# Substitutions in a minibinder against 5-carboxymethyl-2-hydroxymuconate isomerase

The target was 5-carboxymethyl-2-hydroxymuconate isomerase from Alphaproteobacteria.

Target sequence: MPQADLYVTADQNIPGAEMLAAIEDVIAGFDSGAGACKGRLHVIEVYHHSHVLLRLSMLPKDYRDGDYAKELGKRLAEAIRPCGVSPCAMGVNITFDLVNYTSTPL

Starting binder: HSRMERIRQIIRDYQQKAREILERAGRMFEFAVKNQVQILMRNLRERGGGEGARQAIREFQRNMREFLERLPEMLDVRMATLFESFMRQLAAQ

The predicted pose of the binder on its target:
């Protein structure tokens, strides 16, 4: 169950729901073993440079190596860049650290 | 479920997800237009006429051009990724 945190500086106005849907679609299409991604948007009030940062946390698996992260990161950056984030720096950081995650229905 | 019913479900899922990608792209375009028009109108009010107005219009044109140049790339990566998933699911049957 990947966790996606999208950080956007307050000077950007983006379609948050559509961007999160694009992120989730790319992850699900790229990796059938990913399961449902939970995404959220953070508006950053204090910053020095305009930017967008996607932090994606995933469970480690043998096939989730450096080449996996490079290709998924490339697709994610391409999928969300047209959503009105230019001119603005764009970064995607993927980590495989979601090893002690507990999920329960409410 | 038979093998054929699993294949039919895979096809229906692909068709639905492809439609959703196109619909979301339409909403993204509509949002981008509304956002850029709001920015333009605000700048015209705050900067007044003359050079201020000309600069606001140039910024609007540049931002819209950049968005329109990138929209096909966003659609391409999302549709291609979906198609790869679809083909993998079919191959597993």
């Amino acid at each position: 169950m990947p966790q996606a945190d999208l950080y956007v500086t307050a000077d950007q106005n983006i379609p948050g729901a559509e961007m999160l849907a694009a992120i989730e679609d790319v992850i699900a299409g790229f990796d059938s073993g990913a399961g449902a991604c939970k995404g959220r948007l953070h508006v950053i009030e204090v910053y020095h440079h305009s930017h967008v940062l996607l932090r994606l946390s995933m469970l480690p698996k043998d096939y989730r190596d450096g080449d996996y992260a490079k290709e998924l990161g490339k697709r994610l950056a391409e999928a969300i860049r047209p959503c009105g984030v230019s001119p603005c720096a764009m970064g995607v950081n993927i980590t495989f650290d979601l090893v002690n995650y507990t999920s329960t229905p409410l | 479920h038979s093998r054929m019913e699993r294949i039919r479900q895979i096809i229906r899922d692909y068709q639905q997800k492809a439609r959703e990608i196109l619909e979301r792209a339409g909403r993204m375009f509509e949002f981008a237009v509304k956002n850029q028009v709001q920015i333009l109108m605000r700048n015209l009010r705050e900067r007044g006429g003359g050079e201020g107005a000309r600069q606001a219009i140039r910024e609007f044109q540049r931002n819209m051009r950049e968005f329109l140049e990138r929209l096909p790339e966003m659609l391409d990566v999302r549709m291609a990724t979906l198609f790869e998933s679809f083909m993998r699911q079919l191959a597993a049957q």

All structures were computer models, and every effect on binding was predicted from them rather than measured.

## Round 1: E84D

Binder E84, on helix 2, formed a salt bridge with target R75. Shortening it to aspartate decreased predicted affinity. The variant could not be placed reliably on the target, so poorer reach toward R75 was only a possible explanation.

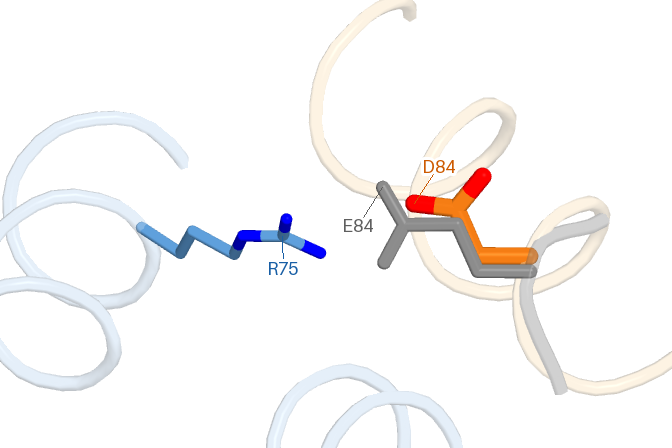
E84D beside target R75, with the old side chain gray, the new one orange and the target blue. In every panel, a dashed line is a polar contact in that particular model; the text goes by what most predictions agree on, which may be fewer bonds.

## Round 2: F31M+E73H

On helix 1, binder F31 rested against the target's N13, I14 and P15 loop, while E73, on helix 2, had no consistent partner. The variant was expected to be a weaker binder. Its position on the target was uncertain, leaving no contacts to show which substitution mattered.

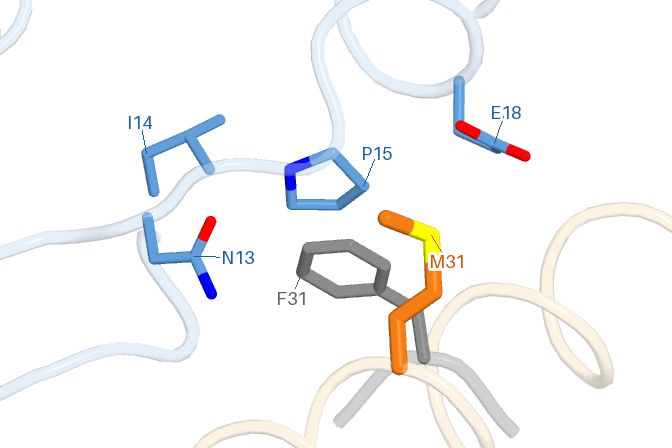
F31M with target N13, I14, P15 and E18.

## Round 3: Q36R+E73R

Neither Q36, on binder helix 1, nor E73 touched the target consistently. With arginine at both, predicted affinity increased greatly, and this became the baseline.

R36 hydrogen-bonded to the backbone of target G84 and lay against target V85, which binder I39 and N63 now also touched. R73 sat near the like-charged target R81. A better grip on the G84 and V85 loop was the likelier benefit, although neither substitution was tested alone.

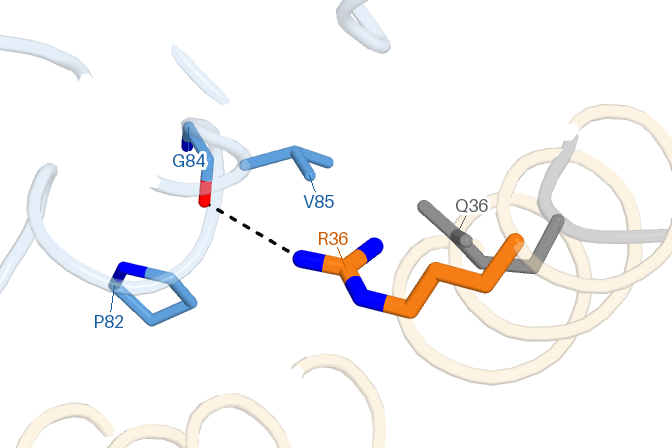
Q36R with target P82, G84 and V85.

## Round 4: R27D+R88M

Binder R27 made a salt bridge with target E18, and R88 hydrogen-bonded to the backbone of target G29. Replacing both decreased predicted affinity. D27 put a negative charge beside E18, which also lost contact with binder R24, and M88 found no regular partner. Repulsion and the missing bonds could each have contributed.

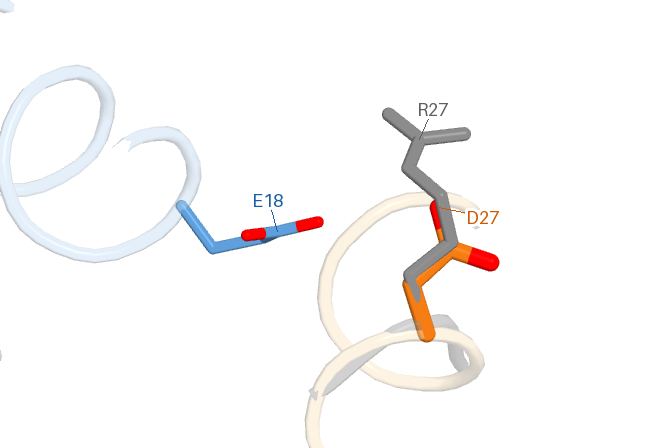
R27D beside target E18.

## Round 5: M74V

Binder M74, on helix 2, lay against target A79 and P82. Valine here was expected to make a much weaker binder. It touched the same residues, while binder R24 switched its salt bridge from target E18 to D25. Perhaps the short, branched valine filled this nonpolar patch less fully, or suited the helix less well.

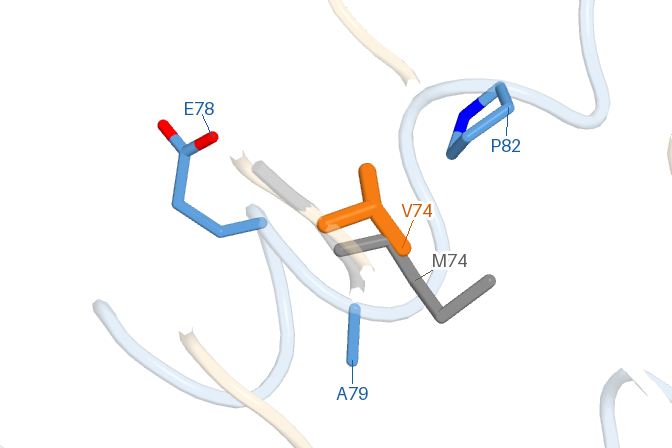
M74V with target E78, A79 and P82.

## Round 6: F31V+R88K

Binder F31 covered target N13, I14 and P15, and R88 bonded to the target's G29 backbone. Predicted affinity decreased sharply with the smaller pair. V31 retained only P15, and K88 merely grazed target F30. Reduced loop coverage and the lost hydrogen bond were both plausible costs.

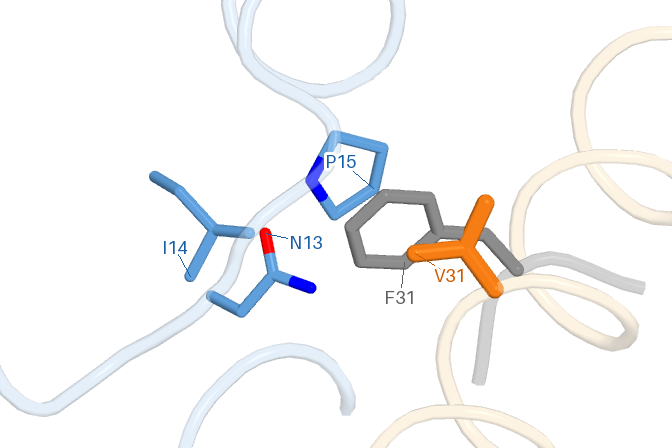
F31V with target N13, I14 and P15.

## Round 7: R27Y

Binder R27 both leaned on target E18 and paired with its charge. Tyrosine left predicted affinity about the same and was not kept. Y27 still lay against E18, and several other contacts shifted. This salt bridge appeared dispensable when the replacement was uncharged.

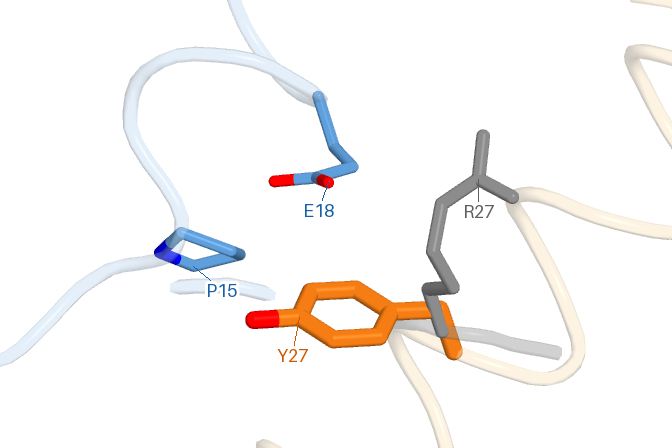
R27Y with target P15 and E18.

## Round 8: R70A

On helix 2, binder R70 touched target R81 and P82, bringing two positive charges together. Alanine increased predicted affinity and joined the baseline. A70 kept both contacts, so it probably relieved repulsion while preserving the useful packing.

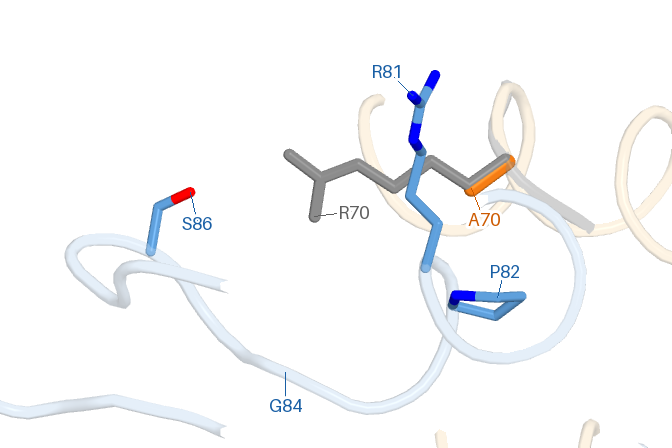
R70A with target R81, P82, G84 and S86.

## Round 9: R24I+R78H

Binder R24, on helix 1, touched target A21 and formed a salt bridge with E18. Binder R78, on helix 2, touched target A22 and paired with D25. The variant was expected to be a far weaker binder.

I24 contacted E18, and H78 contacted target A22 and V26, but both salt bridges were gone. Removing two positive charges from this acidic target helix may have been too costly.

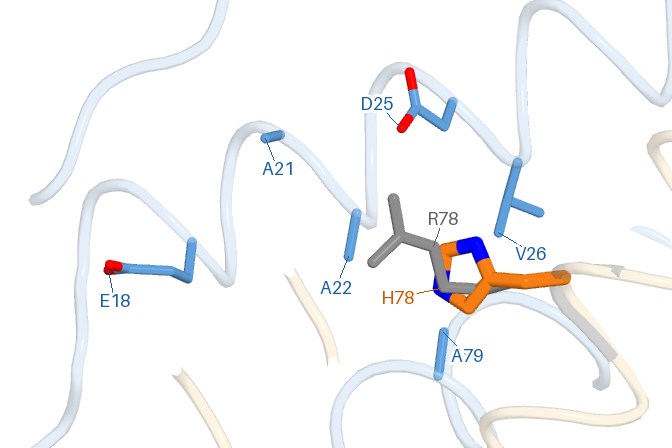
R78H with target A22, D25 and V26 among its neighbors.

## Round 10: R36H+R78L

Binder R36 held the target's G84 backbone and V85, while R78 met target A22 and D25. Predicted affinity held roughly steady, and the baseline stayed.

H36 and L78 kept the packing but lost the hydrogen bond and salt bridge. Binder R24 took over D25, possibly compensating. The two substitutions could also have offset each other.

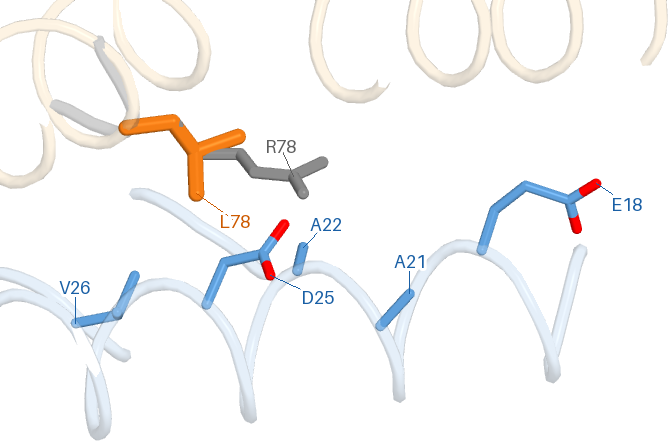
R78L with target E18, A21, A22, D25 and V26.

## Round 11: I39F

Binder I39, on helix 1, sat against target V85. Phenylalanine decreased predicted affinity. The ring only brushed target D11 and V85, and binder M28 lost contact with target P82, suggesting that the larger side chain fitted less snugly.

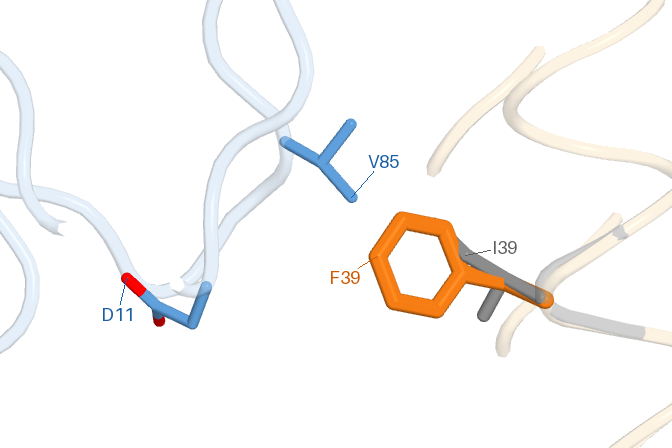
I39F with target D11 and V85.

## Round 12: R73E+R78K

Binder R73 paired with target E78 while lying near target R81, and binder R78 paired with target D25. Together, the substitutions greatly decreased predicted affinity.

E73 formed a salt bridge with R81 instead, and K78 touched target A22 without bridging to D25. Because other variants tolerated losing that bridge, the charge reversal at 73 was a reasonable suspect, but it was not isolated.

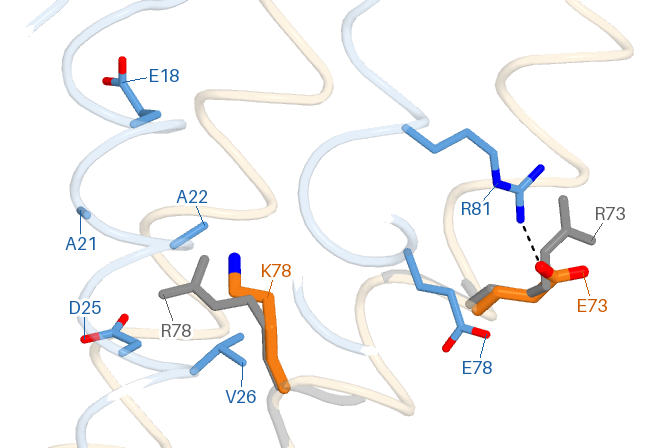
R73E+R78K with target residues including A22, D25, E78 and R81.

## Round 13: R24I+S85Y

Binder R24 contacted target E18 and A21, and S85, on helix 2, lay against target G29. This pair was expected to give a weaker binder. I24 touched E18 without a salt bridge, and Y85 still met G29. Either the lost charge or tyrosine's bulk could have been responsible.

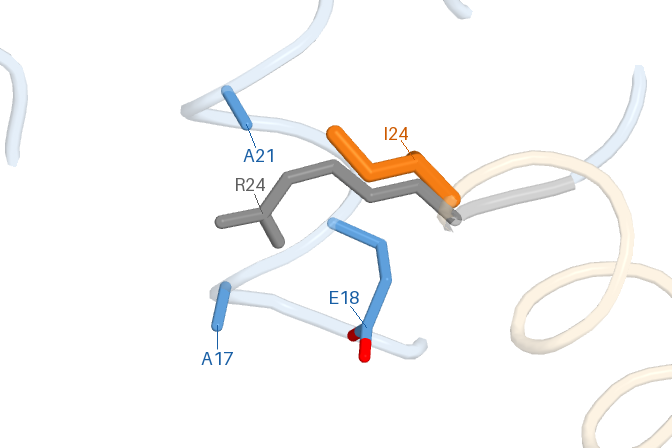
R24I with target A17, E18 and A21.

## Round 14: R36V

Binder R36 reached the target's G84 backbone and V85. With valine, predicted affinity decreased. V36 made no lasting contact, and binder N35 lost its bond to the backbone of target N13. Valine was probably too short to engage the loop that arginine and histidine had both touched.

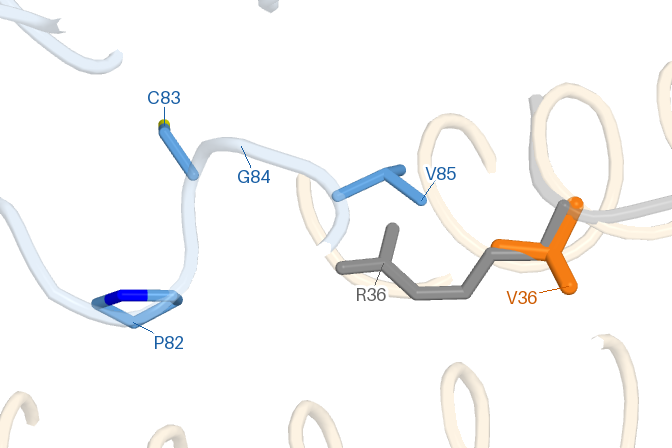
R36V with target P82, C83, G84 and V85.

## Round 15: R27I+R78F

Binder R27 and R78 formed salt bridges with target E18 and D25, respectively. Two hydrophobic replacements left predicted affinity essentially unchanged, and neither was kept.

I27 stayed against E18, F78 spread across target A22, V26 and A79, and binder R24 moved its salt bridge to D25. Added nonpolar contact may have balanced the lost charges.

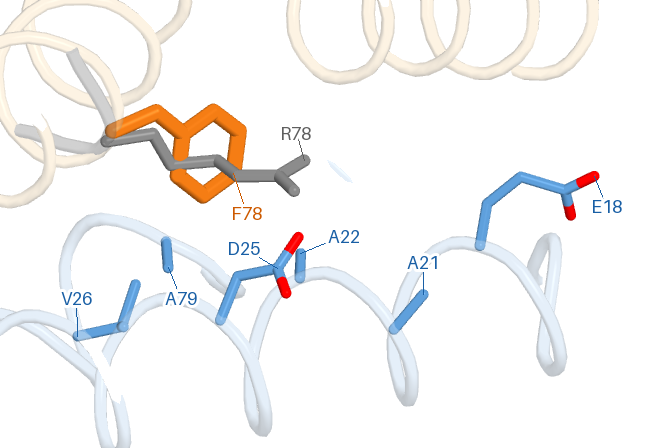
R78F with target residues including A22, D25, V26 and A79.

## Round 16: V77L+S85A

On helix 2, binder V77 rested on target R75 and E78, and S85 on target G29. Predicted affinity decreased with these substitutions.

Both positions kept their partners and L77 added target A79, but binder T81 lost target F30, and binder M28 lost target P82. Leucine might have disturbed nearby packing, though serine's missing hydroxyl could also have mattered.

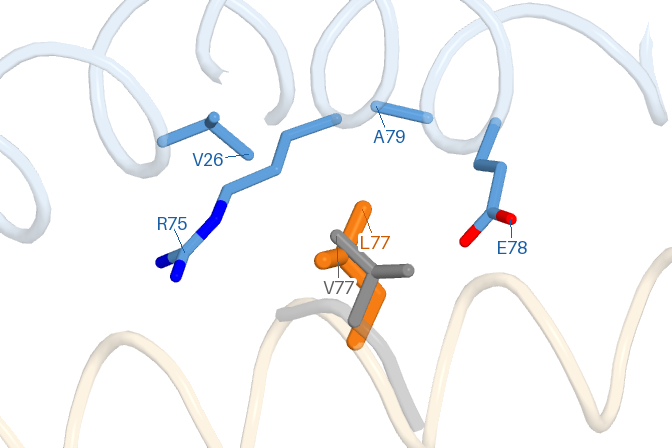
V77L with target V26, R75, E78 and A79.

## Round 17: L71F+R78L

Binder L71, on helix 2, skimmed target P82, while R78 touched target A22 and paired with D25. The variant was expected to be a stronger binder and became the baseline.

F71 still only skimmed P82, and L78 kept A22. Binder R24 switched to D25, and binder N35 engaged target N13 more fully. Similar shifts had occurred without a gain, so the contacts did not clearly explain this result.

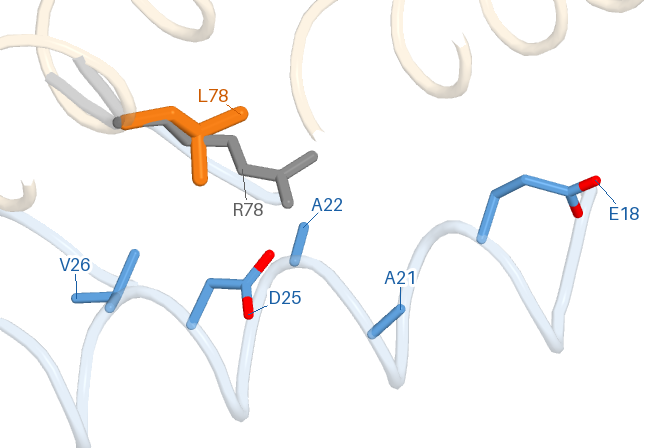
R78L beside target E18, A21, A22, D25 and V26.

## Round 18: E66Q

Binder E66, on helix 2, hydrogen-bonded to target S86. Predicted affinity was about level with glutamine, so the baseline stood. Q66 also bonded to S86, suggesting that this contact did not need a charge.

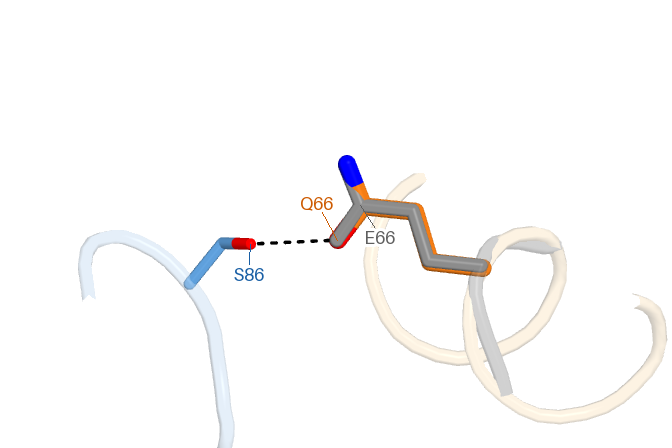
E66Q beside target S86.

## Round 19: N63M

Binder N63, on helix 2, made only glancing contact with target V85 and S86. Methionine made no appreciable difference to predicted affinity and was not kept. M63 settled against V85, and binder R62 gained hydrogen bonds to S86. Why these contacts brought no benefit was unclear.

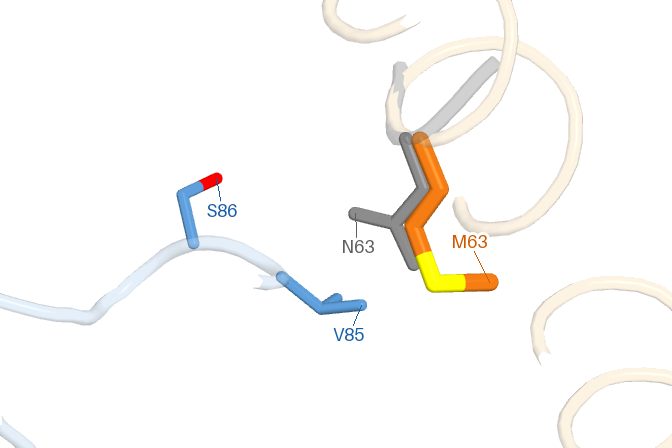
N63M with target V85 and S86.

## The final design: Q36R+R70A+L71F+E73R+R78L

The best design came from round 17. It was expected to be a far stronger binder than the start, and its interface was modelled with confidence.

Final binder: HSRMERIRQIIRDYQQKAREILERAGRMFEFAVKNRVQILMRNLRERGGGEGARQAIREFQRNMREFLEAFPRMLDVLMATLFESFMRQLAAQ

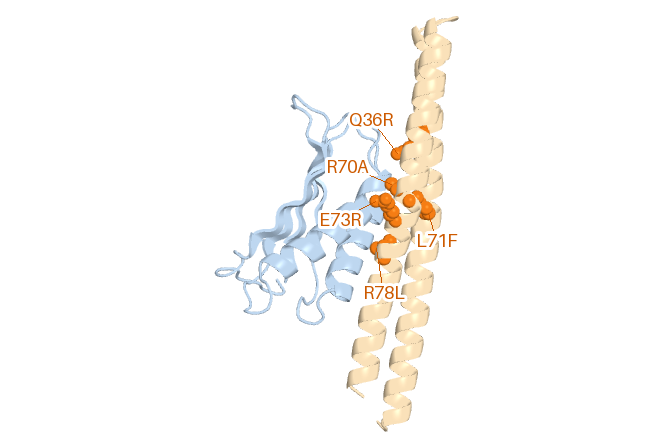
The final complex, with the target pale blue, the binder pale orange and the substituted side chains as orange spheres.

## What this target wants from a binder

At the target's loops, the predictions favored an aromatic F31 over target N13 to P15, a long hydrogen-bond donor such as R36 at the target's G84 backbone, and I39 against target V85. Valine at 36 and phenylalanine at 39 each lowered predicted affinity, while replacements of F31 did so only as tested in pairs.

Along binder helix 2, they favored a small, neutral A70 beside target R81 and a long, nonpolar M74 over target A79 and P82. Glutamate was preferred to aspartate at 84, opposite target R75. Paired substitutions gave more tentative support to binder F71, R73, V77, L78, S85 and R88.

Facing the target's acidic E18 and D25, the predictions allowed uncharged residues at binder positions 27 and 78 while R24 remained. They suggested keeping that arginine and avoiding an acid at 27, a positive charge at 70 or a short, branched residue at 74.